User: The target is an AraC effector-binding domain-containing protein from Solitalea, possibly just one domain of it: MSSQNGYVLTHFTDFYFVGKSIRTSNETAETDIGNFWAQFLQQNWIEQVEHKSGNRILGLYYDYEGDFTKPYSFAIGCRVDNIDVVPEGLIALKIPASNYAEFIARGKMPDCIIDTWVDIWNSDIDRSYTFDLEAYSPDSFVSEDAHVEIFISTK
The starting minibinder is: GYSKEQLFQILRKAARVLSPMIWYFNSQIEKITEAEVQAIRRRFKSFKEEIRKHVEAVGDPALKKEYDRVMDKYHRKIEALKERFLRVKEAMQ

Modelled complex:
């Protein structure tokens, strides 16, 4: 049913995220997000995080001032079971329970991610613009058969 | 086909995906292989050509200018990665 539209509807209960965050906009996102990924790859700030839930690297889009055409925050981090201890210099976020459309980007980078985002933009989903996530593995960027889950929050 | 607005969104997303890809390869320069470097070059070339067709079909000068800017920027970064890779491998052997 939903697989014919290129996504699967799903629901997450609330969860915790620990990482670093920047504020950006479409005008500067290319530089801001690119430099931020470089910092992550150099520093690997999730290495020191305890109580990780899984091994995924999360790219998180949130605090939209509207839709994607207005400023928003971008974070790189991981899901954790609790936030009792947060390493110095990192932030913790509680991501509220929400409905999502899950898209799977599979194949060669960068094409698989871009093709999937095109599918998202062409889809009939009613985006809420609250929290959107990309879940990467450490080898996603070099894999000939990458597998990246993209969760788009829906109303 | 894609609308003009969708193609601007595609170009923006391309930059956001290509940037971490290139940084990742640079961060692992001593561990990656020539095959991996050539694979990213082929994937970029294929992607660039695919989007070129859509940009030409729309025919908007501002979109064409943005297409050229994005693709030229990342072409240069990928070629710089290849040049760095070759220098590192020569120094290791």
């Amino acid at each position: 049913m939903s697989s014919q539209n290129g996504y699967v509807l799903t629901h997450f209960t609330d969860f915790y995220f620990v990482g670093k965050s920047i504020r950006t906009s479409n005008e500067t996102a290319e530089t801001d997000i690119g430099n931020f990924w470089a910092q992550f790859l150099q520093q690997n700030w999730i290495e020191q995080v305890e109580h990780k839930s899984g091994n995924r690297i999360l790219g998180l889009y949130y605090d939209y001032e509207g839709d994607f055409t207005k400023p928003y925050s971008f974070a790189i981090g991981c899901r954790v079971d609790n936030i009792d201890v947060v390493p110095e210099g990192l932030i913790a976020l509680k991501i509220p329970a929400s409905n999502y459309a899950e898209f799977i980007a599979r194949g060669k980078m960068p094409d698989c991610i871009i093709d999937t985002w095109v599918d998202i933009w062409n889809s009939d989903i009613d985006r809420s613009y609250t929290f959107d996530l990309e879940a990467y593995s450490p080898d996603s960027f070099v894999s000939e058969d990458a597998h990246v889950e993209i969760f788009i929050s829906t109303k | 086909g894609y609308s003009k607005e969708q193609l601007f969104q595609i170009l923006r997303k391309a930059a956001r995906v290509l940037s971490p890809m290139i940084w990742y390869f640079n961060s692992q320069i001593e561990k990656i292989t020539e095959a991996e470097v050539q694979a990213i070059r082929r994937r970029f070339k294929s992607f660039k050509e695919e989007i070129r067709k859509h940009v030409e079909a729309v025919g908007d000068p501002a979109l064409k200018k943005e297409y050229d800017r994005v693709m030229d920027k990342y072409h240069r970064k990928i070629e710089a990665l290849k040049e760095r890779f070759l220098r590192v491998k020569e120094a290791m052997q």
Where does it sit?

Expert: Binder helix 1 lies along a largely hydrophobic surface that includes target I33, W37, P110, I114 and F141. Helix 2 meets the target around K108 and D111, and helix 3 offers R69, K73 and Y74 to the target's acidic E30. These structures and all effects on binding are computed, not measured, and reflect how a prediction model rates the interface.

User: What does R43N do?

Expert: R43N ranks far higher, and this mutant becomes the parent sequence, the base for further edits. On helix 2, arginine lies against target K108 and hydrogen-bonds to the M109 backbone. Asparagine still touches K108 but bonds to target E144 instead. Removing a positive charge beside a lysine may help, though helix 1 contacts also shift, toward target W37 and away from N122.

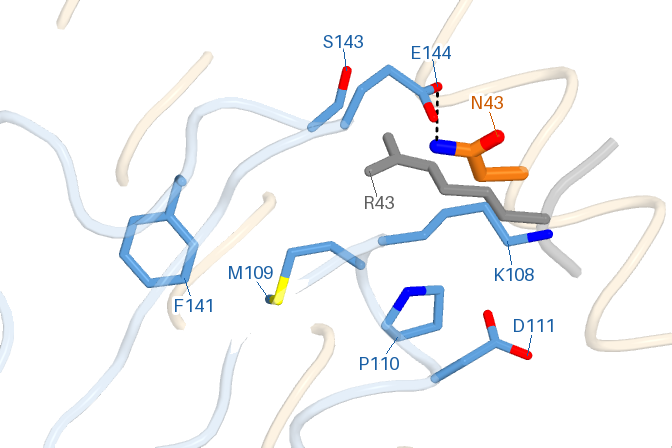
R43N near target K108, M109 and E144, with the old side chain gray, the new one orange and target residues blue. Here and below, any dashes link polar atoms that lie close in one sampled model; the text goes by what most predictions agree on, which may be fewer bonds.

User: And A15E?

Expert: With A15E, predicted affinity is far lower. This helix 1 alanine rests against target E30, so glutamate puts two negative charges side by side. Repulsion is the likely cause, and alanine stays.

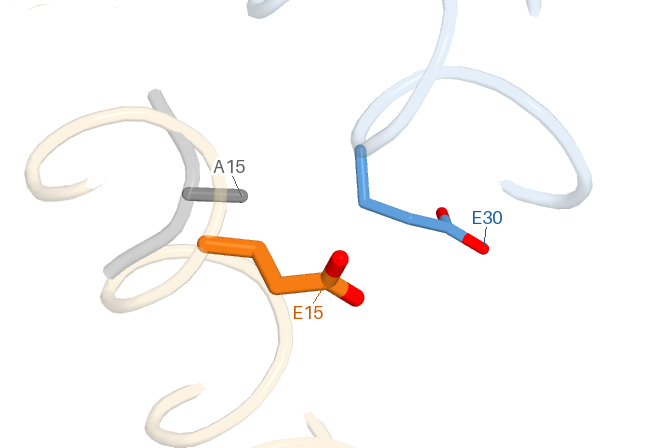
A15E beside target E30.

User: How does Y24F fare?

Expert: Y24F ranks about level with the parent sequence and is not kept. Without its hydroxyl, this helix 1 ring loses a hydrogen bond to the target's P138 backbone, but it keeps target F141 and adds L41 and V142. The extra packing may offset the lost bond.

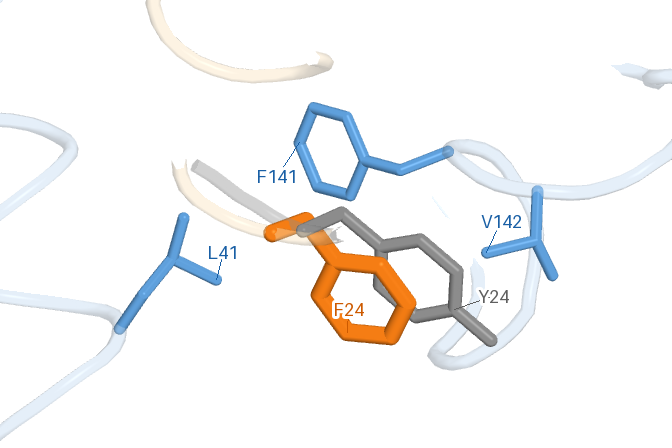
Y24F near target L41, F141 and V142, with the old binder overlaid on the new pose.

User: What about W23A?

Expert: W23A is superior by the score and enters the parent sequence. The helix 1 tryptophan touches target W37, F40, L41 and I57, whereas alanine touches only A38. Meanwhile binder Y24 reaches target L41, and binder Q6 and N43 gain hydrogen bonds to target N122 and the M109 backbone. Perhaps the bulky ring keeps the rest of the binder from settling.

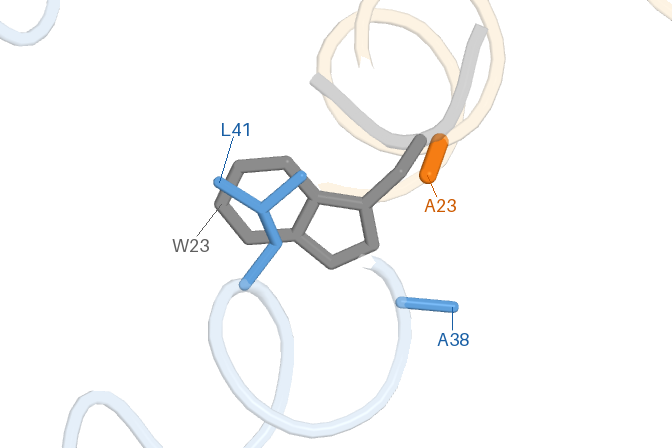
W23A near target A38 and L41, with the old binder overlaid on the new pose.

User: What happens with R42Q+K73R?

Expert: R42Q+K73R leaves predicted affinity essentially unchanged, so neither edit is kept. Glutamine on helix 2 gives up a salt bridge to target E144, while arginine on helix 3 preserves the one to target E30. The first bridge seems dispensable, unless the edits offset each other.

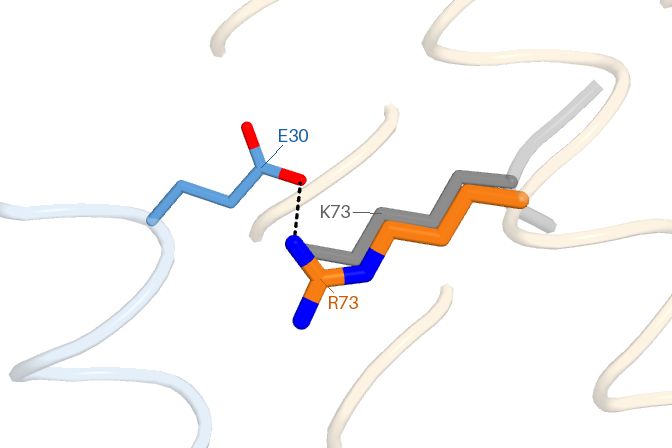
K73R beside target E30.

User: And P20Y+A39T?

Expert: P20Y+A39T ranks about the same and is set aside. Tyrosine on helix 1 meets target W37 and F141, just as proline does. Threonine on helix 2 rests against target S143 and E144, where alanine only grazes E144, and binder K13 loses touch with target I114. The added bulk brings no evident benefit.

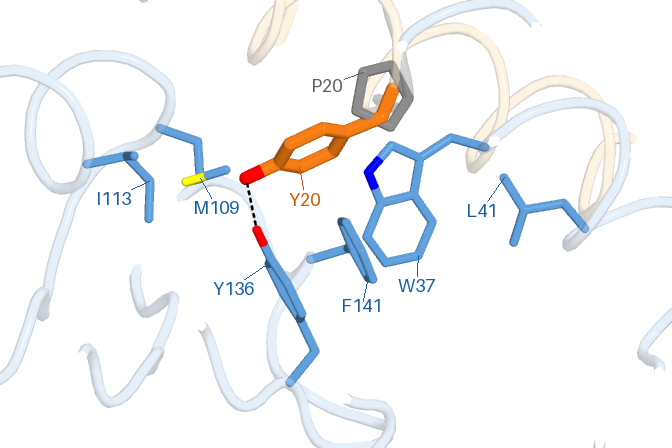
P20Y among target residues including W37, Y136 and F141.

User: How does R16L+I40L compare?

Expert: Predicted affinity is higher for R16L+I40L, and both edits join the parent sequence. On helix 1, arginine's hydrogen bonds to target N26 and Y72 give way to leucine packing against A29 and I33, a plausible match of nonpolar surfaces. Position 40 on helix 2 makes no lasting target contact either way, and binder N43 loses its bond to the target's M109 backbone. Neither edit appears alone, so the gain belongs to the pair.

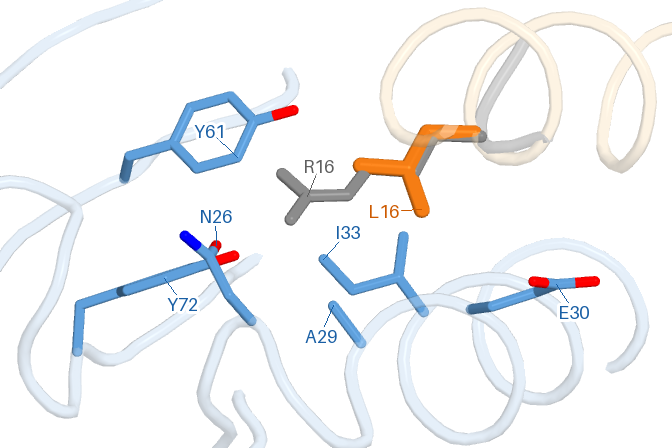
R16L near target N26, A29, I33 and Y72.

User: What does Q9M+A23S do?

Expert: Q9M+A23S is comparable by the score, so the parent sequence stands. Both edits lie on helix 1. Methionine keeps glutamine's contact with target W121 and adds F68, while serine sits against target A38 as alanine does. Either small residue seems acceptable at position 23.

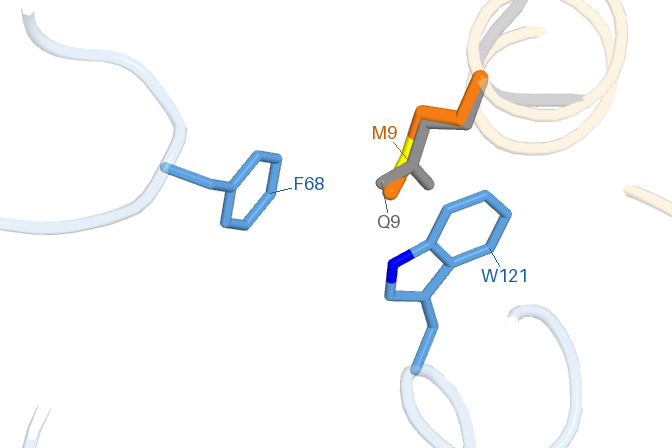
Q9M beside target F68 and W121.

User: What about Y24F in the current parent sequence?

Expert: Y24F again ranks about level, and tyrosine stays. Phenylalanine retains target L41, F141 and V142 but loses P138, backbone hydrogen bond included. Both Y24F mutants suggest that the hydroxyl contributes little.

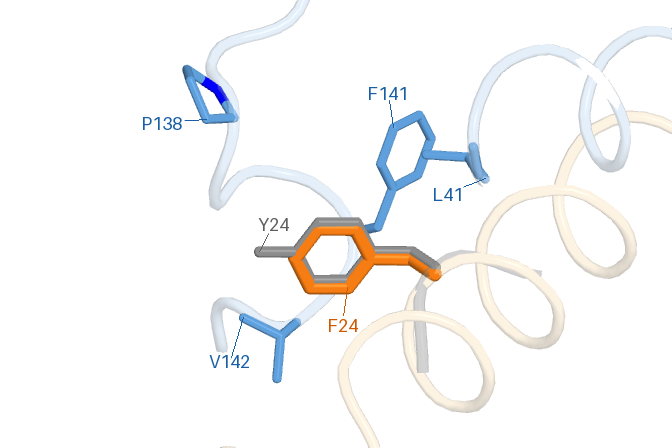
Y24F among target L41, P138, F141 and V142.

User: And K13A+R69K?

Expert: K13A+R69K is inferior by the score and is dropped. On helix 1, lysine's long chain lies against target I114 and W117, while alanine touches I114 and W121. On helix 3, the new lysine fails to hold arginine's salt bridge to target E30. Binder Y2 also loses target V118. Reduced packing, the missing bridge or both could be responsible.

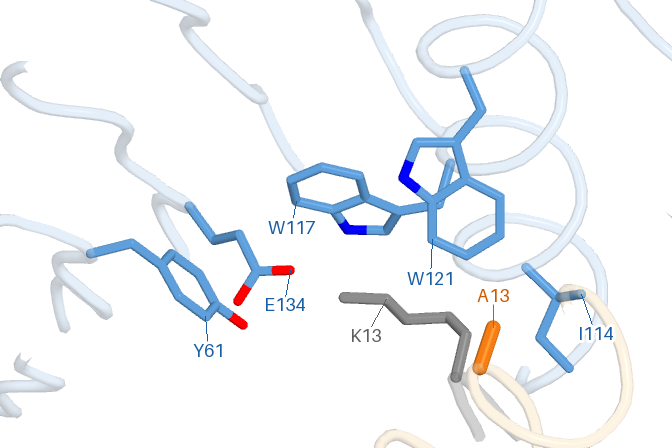
K13A near target I114, W117, W121 and E134.

User: How does R12K fare?

Expert: Predicted affinity holds about steady with R12K, which is not adopted. Arginine on helix 1 leans on target N26, whereas lysine only brushes it. Binder E36 gains contact with target V142, and binder Y74 loses its packing against target E30. Close contact with N26 appears optional here.

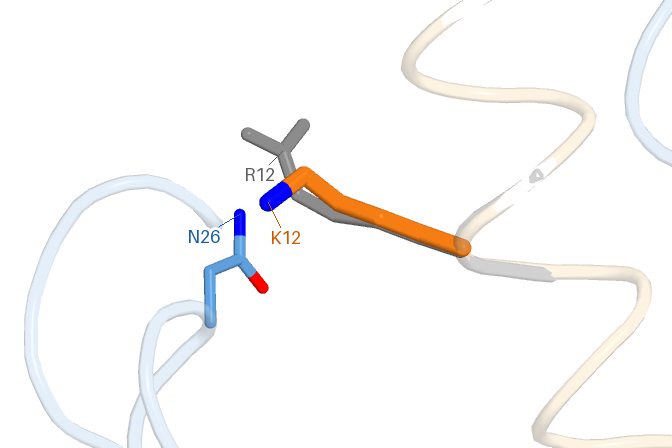
R12K beside target N26.

User: What happens with P20I+F47Y?

Expert: P20I+F47Y roughly ties with the parent sequence, which is retained. Isoleucine keeps proline's contacts with target W37 and F141, and tyrosine on helix 2 keeps phenylalanine's with target P110, D111 and I114. Other helix 1 contacts come and go, but covering the same surfaces may explain the tie.

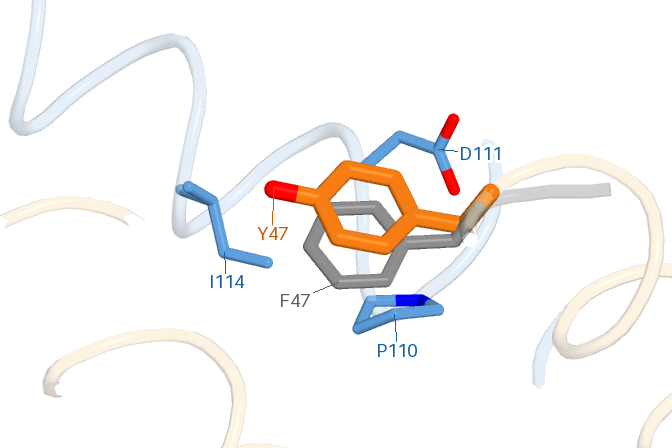
F47Y against target P110, D111 and I114.

User: And S19A+A39L?

Expert: S19A+A39L makes no clear difference to the ranking and is not carried forward. Position 19 on helix 1 only skims target G34 with either residue. Leucine on helix 2 packs against target E144, which alanine hardly reaches. Binder R42 loses its salt bridge to that glutamate, while binder N43 regains its bond to the target's M109 backbone, so the changes may cancel.

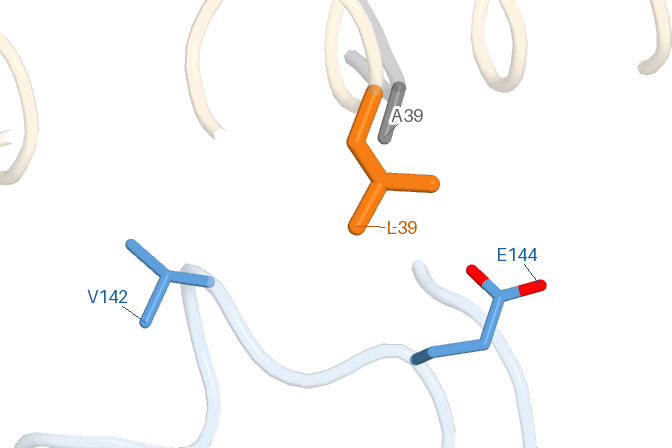
A39L near target V142 and E144.

User: What does S46T+Y74F do?

Expert: By the score, S46T+Y74F is about equal, and the parent sequence is unchanged. Serine and threonine on helix 2 both scarcely reach target K108. On helix 3, phenylalanine loses tyrosine's hydrogen bond to target E30 and most of its contact there. The binder's salt bridges to E30 may suffice.

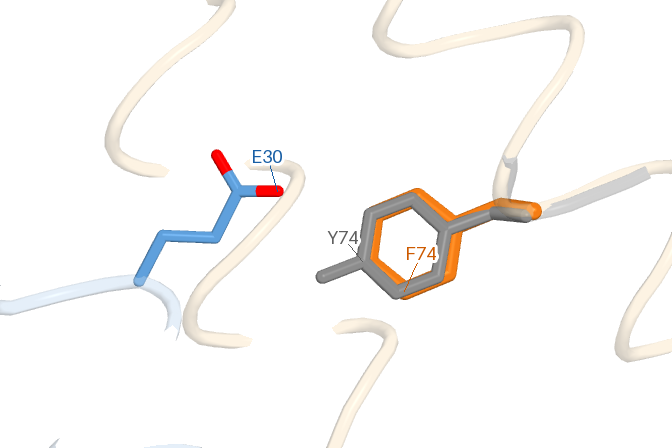
Y74F beside target E30.

User: How about F47I?

Expert: F47I has similar predicted affinity and is not kept. Isoleucine on helix 2 retains target D111 and I114 but loses P110. Among other shifts, binder M21 gains target F141 and binder I10 loses target I114. An aromatic ring seems unnecessary at this position.

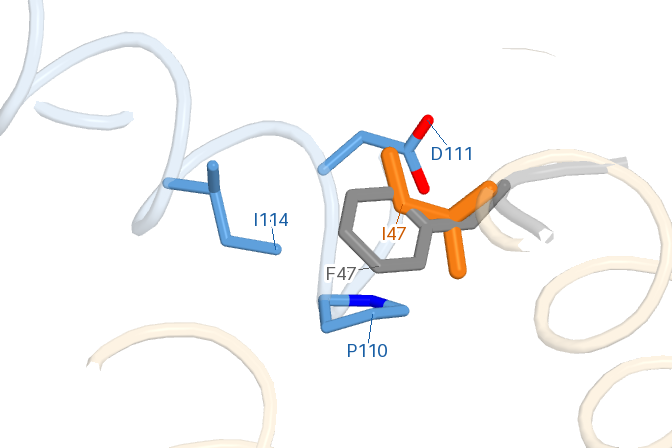
F47I near target P110, D111 and I114.

User: Which design ranks highest overall?

Expert: The mutant carrying R16L+W23A+I40L+R43N, which ranks far higher than the start and has a confidently predicted interface: GYSKEQLFQILRKAALVLSPMIAYFNSQIEKITEAEVQALRRNFKSFKEEIRKHVEAVGDPALKKEYDRVMDKYHRKIEALKERFLRVKEAMQ

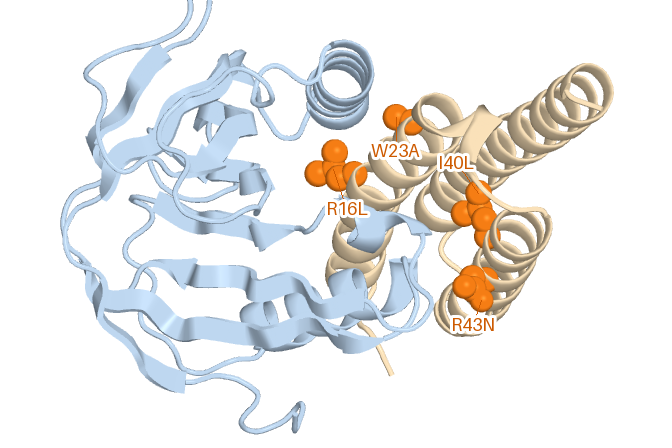
The whole final complex, with the target pale blue, the binder pale orange and side chains that differ from the start as orange spheres.

User: What does this target want from a binder?

Expert: The predictions favor a mostly nonpolar face on helix 1. Binder L16 covers target A29 and I33, binder P20 meets target W37 and F141, and the ring at position 24 lies against target L41, F141 and V142. Binder V17, L18 and M21 gather around target P110, though no mutant tests them. Position 23 does better with a small residue than with tryptophan, and L16 is favored in combination with L40.

On helix 2, the predictions strongly prefer asparagine to arginine at position 43, between target K108 and E144, while position 47 accepts an aromatic or branched hydrophobic side chain. Around target E30, the favored design has alanine at binder position 15 and positive charges at 69 and 73.

They argue against glutamate at binder position 15 and against replacing K13 and R69 together with alanine and lysine. Added bulk at positions 20 and 39 brings no predicted gain in the pairs tried.